# A nanobody against a bacterial epimerase/dehydratase

A tryptophan in a loop marks this site, which also takes in hydrophobic helix faces and a stretch of β-strand. The target is a bacterial NAD dependent epimerase/dehydratase family protein, possibly one domain of it, and the binder is a nanobody. Every structure and binding effect here is a computer prediction, with nothing measured.

Target sequence: MGKQALIVGATGIVGTSLAEHLLTRGWEVSGLSRRPSDAIKGLVPIAADLLDPSGLRAALERVRPTHLFFATWSRHPTEAENIRVNGAILRNLLDVLRPKESIEHFALVTGLKHYIGPFEA

Starting nanobody: QVQLQESGGGLVQAGGSLRLSCAASGRLFFIFNMGWYRQAPGKERELVATIKFNGRIKYADSVRGRFTIARDNAKNTVYLQMNSLNPEDTAVYYCNAKVPSLYGPGILSYWGQGTQVTVSS

Predicted complex (target, then binder):
Amino acid sequence: MGKQALIVGATGIVGTSLAEHLLTRGWEVSGLSRRPSDAIKGLVPIAADLLDPSGLRAALERVRPTHLFFATWSRHPTEAENIRVNGAILRNLLDVLRPKESIEHFALVTGLKHYIGPFEA
Amino acid sequence: QVQLQESGGGLVQAGGSLRLSCAASGRLFFIFNMGWYRQAPGKERELVATIKFNGRIKYADSVRGRFTIARDNAKNTVYLQMNSLNPEDTAVYYCNAKVPSLYGPGILSYWGQGTQVTVSS
């Protein structure tokens, strides 16, 4: 199986740059967002609300990524709410993708470690 | 900082069993690759077992068949069941949590304080 990336947040600056880079390197790349863009040639757009588990399952039915890149961070008024909401997003994604048994690599993109609760410096 | 707290170590006779636990503070435990490492006096720290965020498990050859790693994401806890212990298993056992990051050091990695396991002949 070749390299197939699923980028969550592919319409942001970091996600777009990552998508373009991987496409140049011959990867298959899908971009997941609520409102996908068609601006990136070769990117397979996937539209879903990340907080809607059933919609997310339907949108990802035929997607079997080898690499999952989390390139988005939903900002909210408190750190506790940031952790809760972004944690729910990650949980929804992994609940759909883990049973597919395709993911070999998961990575956080950028320095988002400062927003993931106990890993705050 | 991430805090990892090991427990369950102690003194046990050869042939006996111990169960180590590692409780993680904070959120997003389910995205971490968890592991147990050990360091015997005068030796370098070595891998014992890992369990990735996707459930994939690896064991060192020296413990395969005798040790079992498991995780409980609801309790933010990883376990190491150690059976058929022998004196060569005597070491300080450390819990580790890792997640890859594309920027910075490349891997976010956190260690517990360690728990002593002593196996008498």

Residues are numbered sequentially along each chain, not by an antibody scheme. Each trial changes the binder and is compared with the parent sequence, the best design so far.

## The central strand and the neighbouring helix

What happens when CDR3 takes the change P100E? The design ranks better, and the change is kept. Proline already made a backbone hydrogen bond with target L108. Glutamate preserves it, packs against target H105 and A107, and hydrogen bonds to H105. A longer, polar side chain seems to suit this part of the strand.

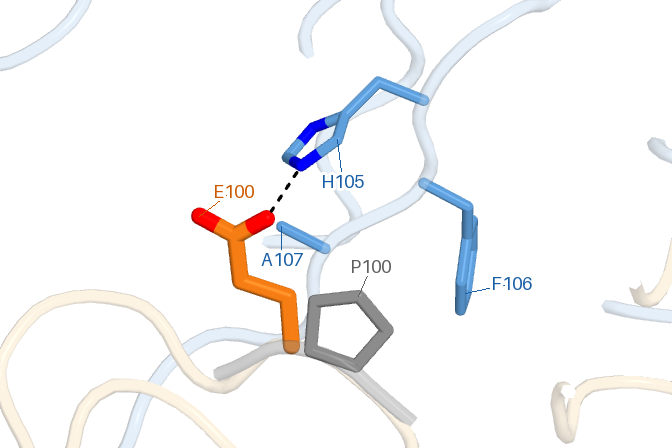
P100E beside target H105, F106 and A107, with the old side chain gray, the new one orange and target residues blue. Only one of the repeated predictions is pictured each time, with dashes for its possible hydrogen bonds; the text follows the consensus of the predictions, so the two can differ.

How do L28F and F30V fare together in CDR1? The pair ranks better and joins the parent sequence. Leucine 28 touched target L90 and I116, whereas phenylalanine spreads over I83, N86, G87, L90, L112 and Y115. The smaller V30 gives up target L90 but holds R91 and L94. A ring may fit well over the helix's glycine, though neither change can be credited alone.

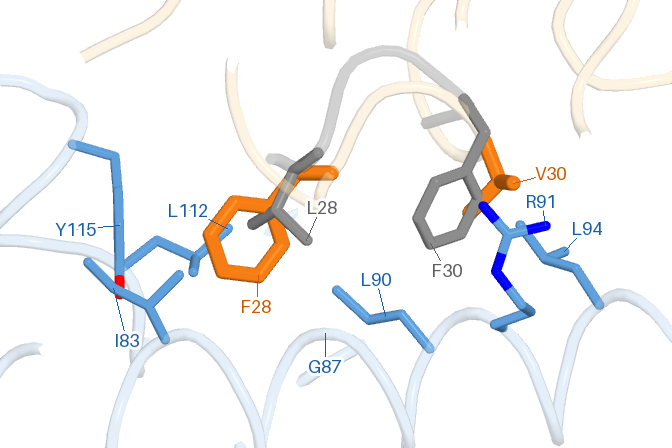
L28F and F30V near target I83, G87, L90, R91 and L94.

What about E100Y with Y110I, both in CDR3? The ranking is about level, so the parent sequence stays. Tyrosine 100 retains its contacts with target A107 and L108 but lacks the hydrogen bond to H105. Isoleucine 110 rests on target I116, which the old tyrosine only grazed, and binder S101 and Y103 gain hydrogen bonds to target K113. Gains and losses may cancel.

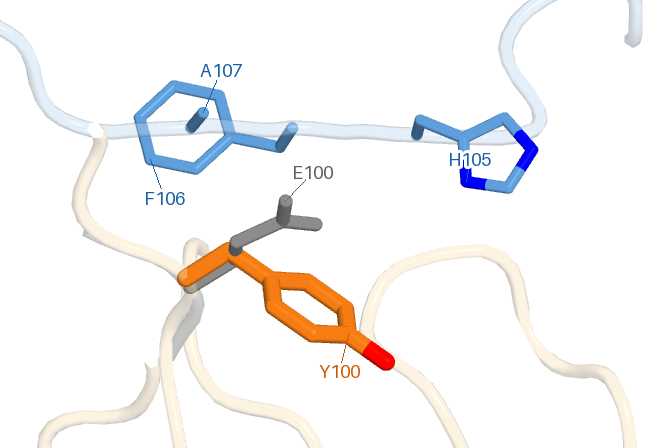
E100Y beside target H105, F106 and A107.

Where do R27A in CDR1 and L102I in CDR3 lead? This design ranks better, and both changes carry forward. Alanine still touches target I83 but leaves R84, possibly relieving repulsion between arginines. Isoleucine keeps leucine's contacts with target F69, L108 and V109, reaches L18 and adds hydrogen bonding with T110, suggesting a closer fit along the strand. Binder F28 also trades target Y115 for W73, and binder F32 meets target F119. Either change could drive the gain.

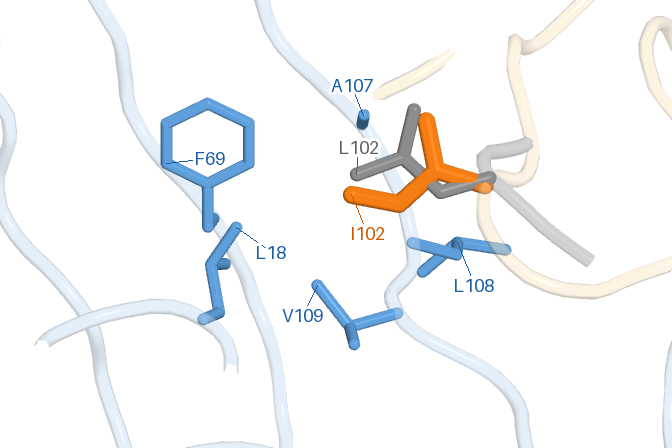
L102I among target L18, F69, A107, L108 and V109.

## Hydrophobic surfaces around the strand

What follows from F32V in CDR1 plus Y103V in CDR3? The result ranks far worse. Valine 32 loses phenylalanine's contact with target F119. Tyrosine 103 spanned target V14, L18 and V109, but valine reaches only V109, and binder I102 loses its hydrogen bonds to target T110. One or both valines are probably too short.

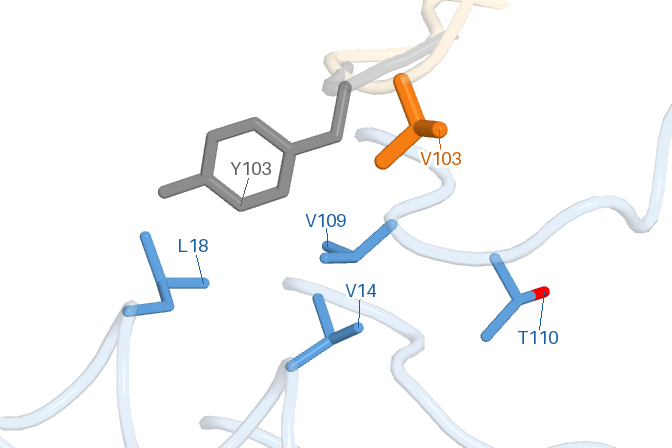
Y103V near target V14, L18, V109 and T110.

How does V99L in CDR3 compare? It ranks worse. Leucine lies against target F106 and L108, just as valine did, but binder I31 leaves target L108, and binder Q1 and F32 lose their contacts. The larger side chain may crowd its neighbours.

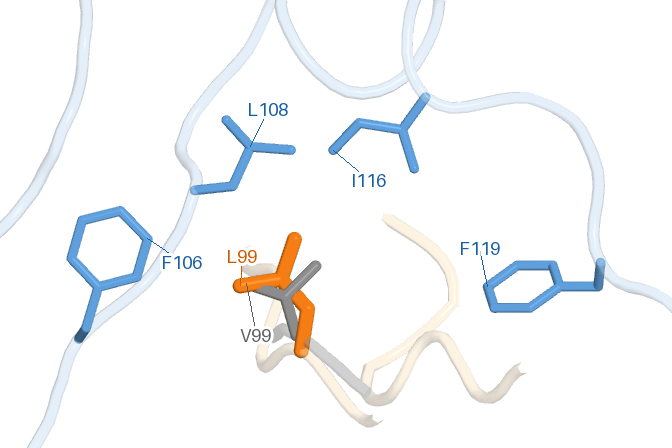
V99L with target F106, L108, I116 and F119.

What does E100Y do by itself in the current parent sequence? Alone, it ranks worse. Both residues touch target A107 and pair with the backbone of L108, and in this parent glutamate no longer shows its bond to H105. The contacts therefore do not explain the drop.

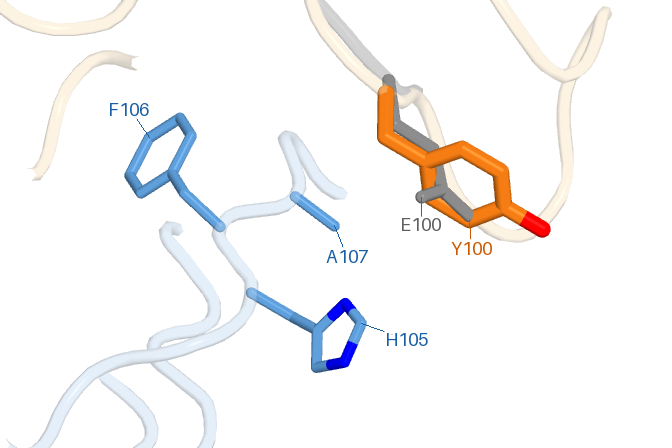
E100Y alongside target H105, F106 and A107.

And F28L in CDR1 combined with V99I in CDR3? The combination ranks worse. Leucine 28 keeps target W73, I83 and L90 but gives up N86 and G87. Isoleucine 99 matches valine's contacts with target F106 and L108, while binder F32 and Y110 both leave target F119. Reduced helix coverage, extra bulk at 99, or both may be responsible.

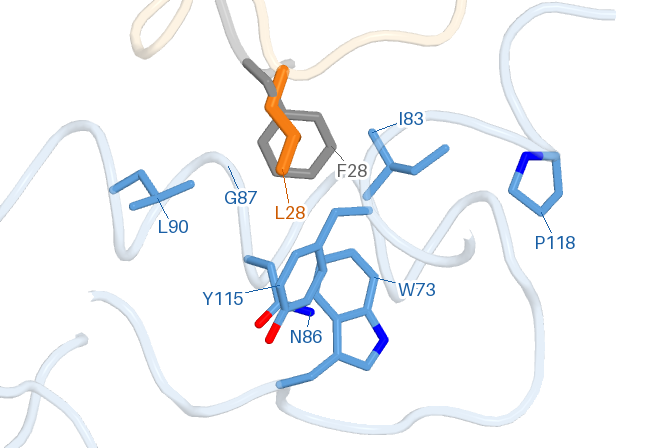
F28L near target W73, I83, N86, G87 and L90.

What comes of I31R in CDR1 with Y110F in CDR3? The design ranks far worse, and its position on the target cannot be modelled reliably. In the parent sequence, I31 nestles among target L90, F106 and L108, an unlikely home for a charge. Binder Y110 lies against target F119 and hydrogen bonds to its backbone, and phenylalanine has no hydroxyl to offer. Either change could contribute.

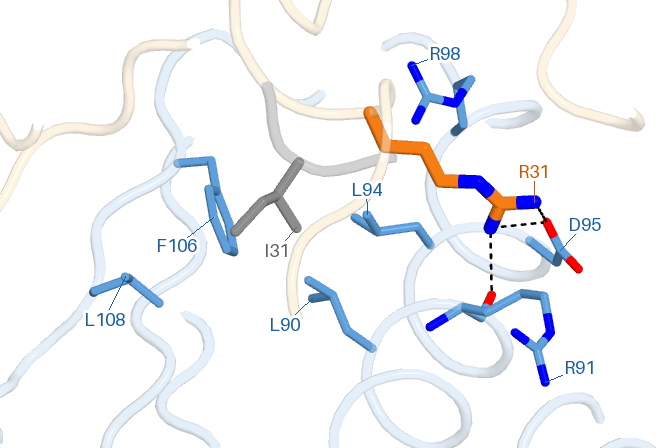
I31R near target L90, R91, L94, F106 and L108.

## The loop before the strand, the helices and CDR3

What is the effect of R56S in CDR2? The ranking hardly moves, and the parent sequence is retained. Arginine formed a salt bridge with target E104, while serine makes no lasting contact, so the bridge appears to add little. Binder Q1 and F32 also lose their contacts with target A121 and F119, a reason not to blame those losses alone for drops elsewhere.

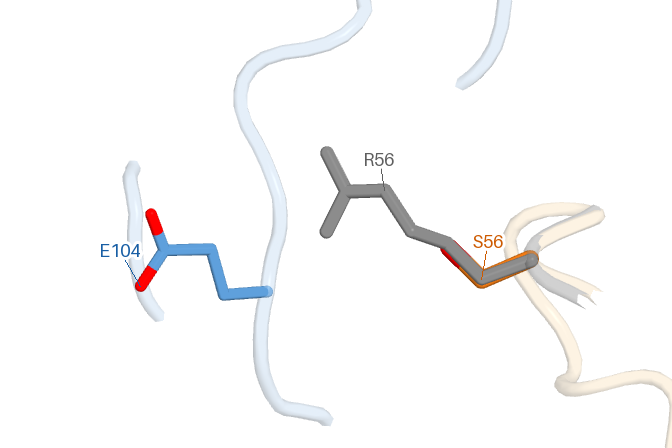
R56S beside target E104.

How about F32G in CDR1 alongside Y103F in CDR3? Together they rank far worse. Glycine loses target F119, and phenylalanine 103 holds target V14 and V109 but not L18. Binder F28 also slips off target I83 and N86. Glycine may loosen CDR1, although the missing tyrosine hydroxyl could matter too.

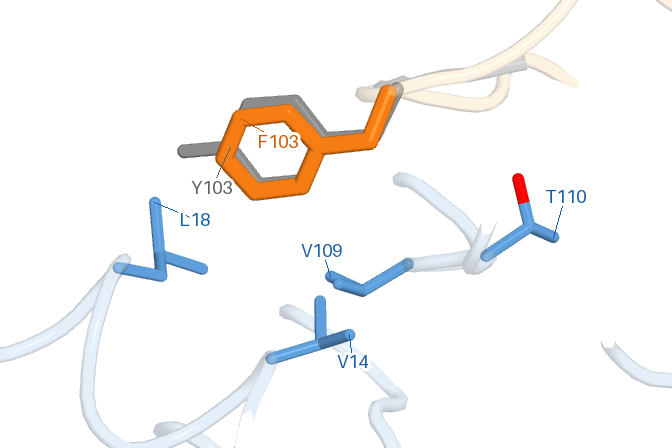
Y103F near target V14, L18, V109 and T110.

What does V30W in CDR1 bring? A design that ranks worse. Valine touched target L90, R91 and L94, but tryptophan misses L94 despite its size, and binder A27 comes away from target I83. The large ring probably sits less well against this helix.

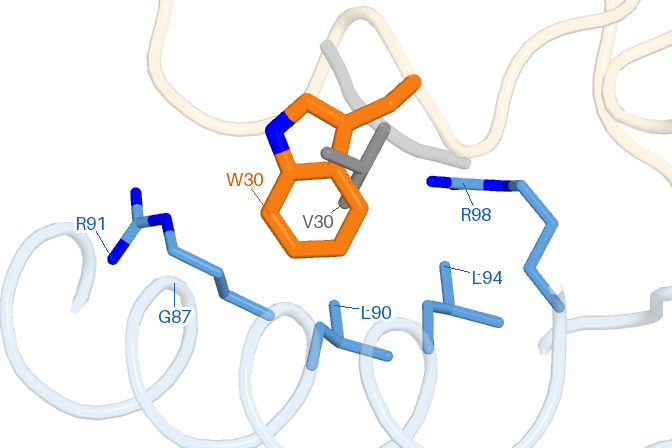
V30W with target G87, L90, R91, L94 and R98.

Where does E100L in CDR3 land? It ranks worse than the parent sequence. Leucine preserves glutamate's contacts with target A107 and L108, though binder Y103 loses target L18. Taken with tyrosine's result, this suggests a preference for glutamate, perhaps for its charge, that the direct contacts leave unexplained.

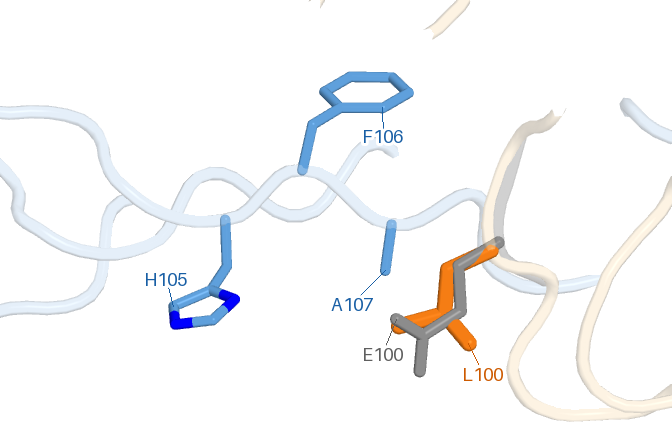
E100L beside target H105, F106 and A107.

What happens with N54Y in CDR2? The variant ranks far worse. Asparagine hydrogen bonded to the backbone of target I103. Tyrosine instead leans on I103 and E104 and bonds to the E104 backbone, while binder K52 loses its own bond there and binder F53 leaves target I103 and H105. The ring seems to displace a close polar fit.

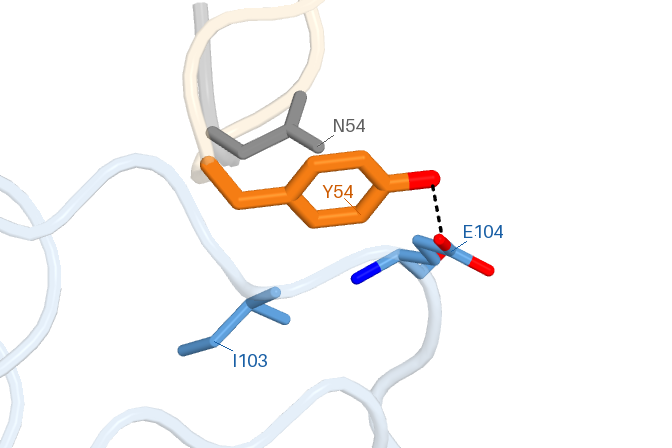
N54Y beside target I103 and E104.

How do F32D in CDR1 and I102V in CDR3 fare? They rank far worse, with no dependable placement of the binder. Aspartate puts a charge where a ring met target F119. Valine shortens the side chain that reached target L18, F69 and V109. Both plausibly disturb hydrophobic packing, but their effects cannot be separated.

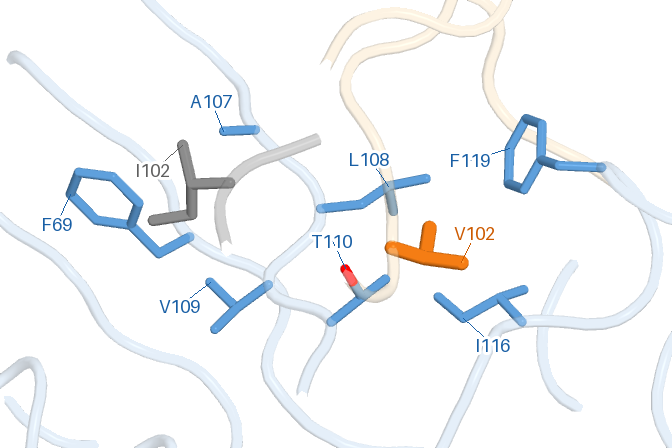
I102V, laid onto the parent sequence's pose, near target F69, A107, L108, V109 and T110.

What of A27F in CDR1 paired with Y103N in CDR3? This pair ranks far worse. Phenylalanine 27 finds no stable partner, whereas alanine touched target I83. Asparagine 103 abandons target V14, L18 and V109 for T110, G111 and K113, hydrogen bonding to T110 and G111. The new bonds may be poor compensation for an uncovered hydrophobic patch, though A27F could share the blame.

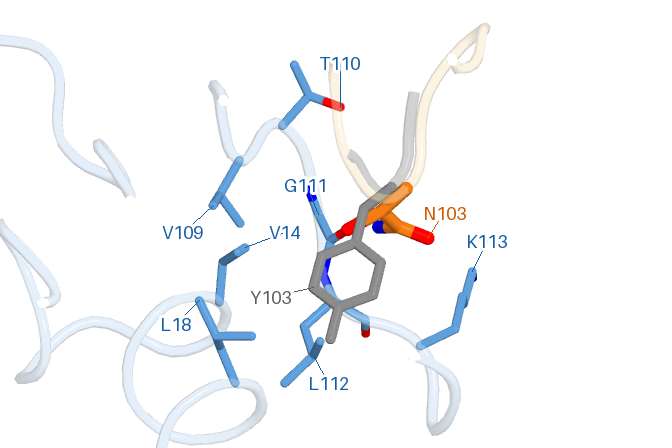
Y103N near target V14, L18, V109, T110, G111 and K113.

## The whole interface

The best design carries R27A, L28F, F30V, P100E and L102I. It ranks far better than the start, and its interface is predicted with confidence.

Final nanobody: QVQLQESGGGLVQAGGSLRLSCAASGAFFVIFNMGWYRQAPGKERELVATIKFNGRIKYADSVRGRFTIARDNAKNTVYLQMNSLNPEDTAVYYCNAKVESIYGPGILSYWGQGTQVTVSS

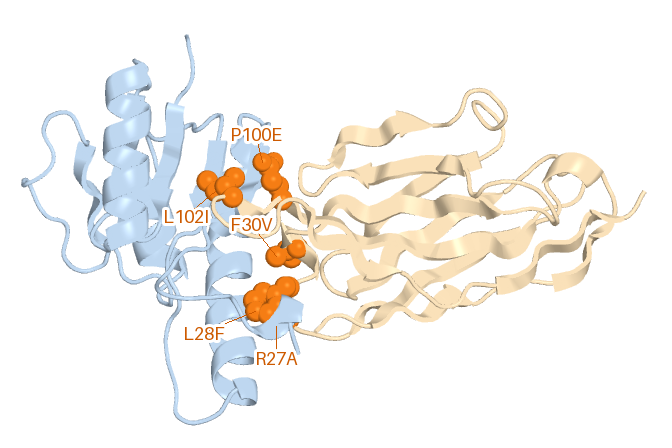
The final complex, with the target pale blue, the binder pale orange and side chains that differ from the start as orange spheres.

The predictions favor a CDR3 that pairs its backbone with target L108 and T110, with hydrophobic side chains alongside. That means a compact valine at binder 99 against target F106 and L108, isoleucine at 102 against L18, F69 and V109, and tyrosine at 103 over V14, L18 and V109. Glutamate is the preferred residue tried at 100.

On the helix from target I83 to L94, they favor phenylalanine at binder 28, small residues at 27 and 30, and hydrophobic I31. Binder F32 and Y110, facing target F119, are worth keeping. The evidence for positions 27, 28, 31, 32, 102, 103 and 110 comes only from paired changes, so it is less certain. In CDR2, the predictions favor N54 against the backbone of target I103, with K52 and F53 undisturbed, while R56 appears optional.

They argue against extra bulk at binder 30, 54 and 99, tyrosine or leucine at 100 and, more tentatively, charge at 31 or 32 and smaller side chains at 32 and 103.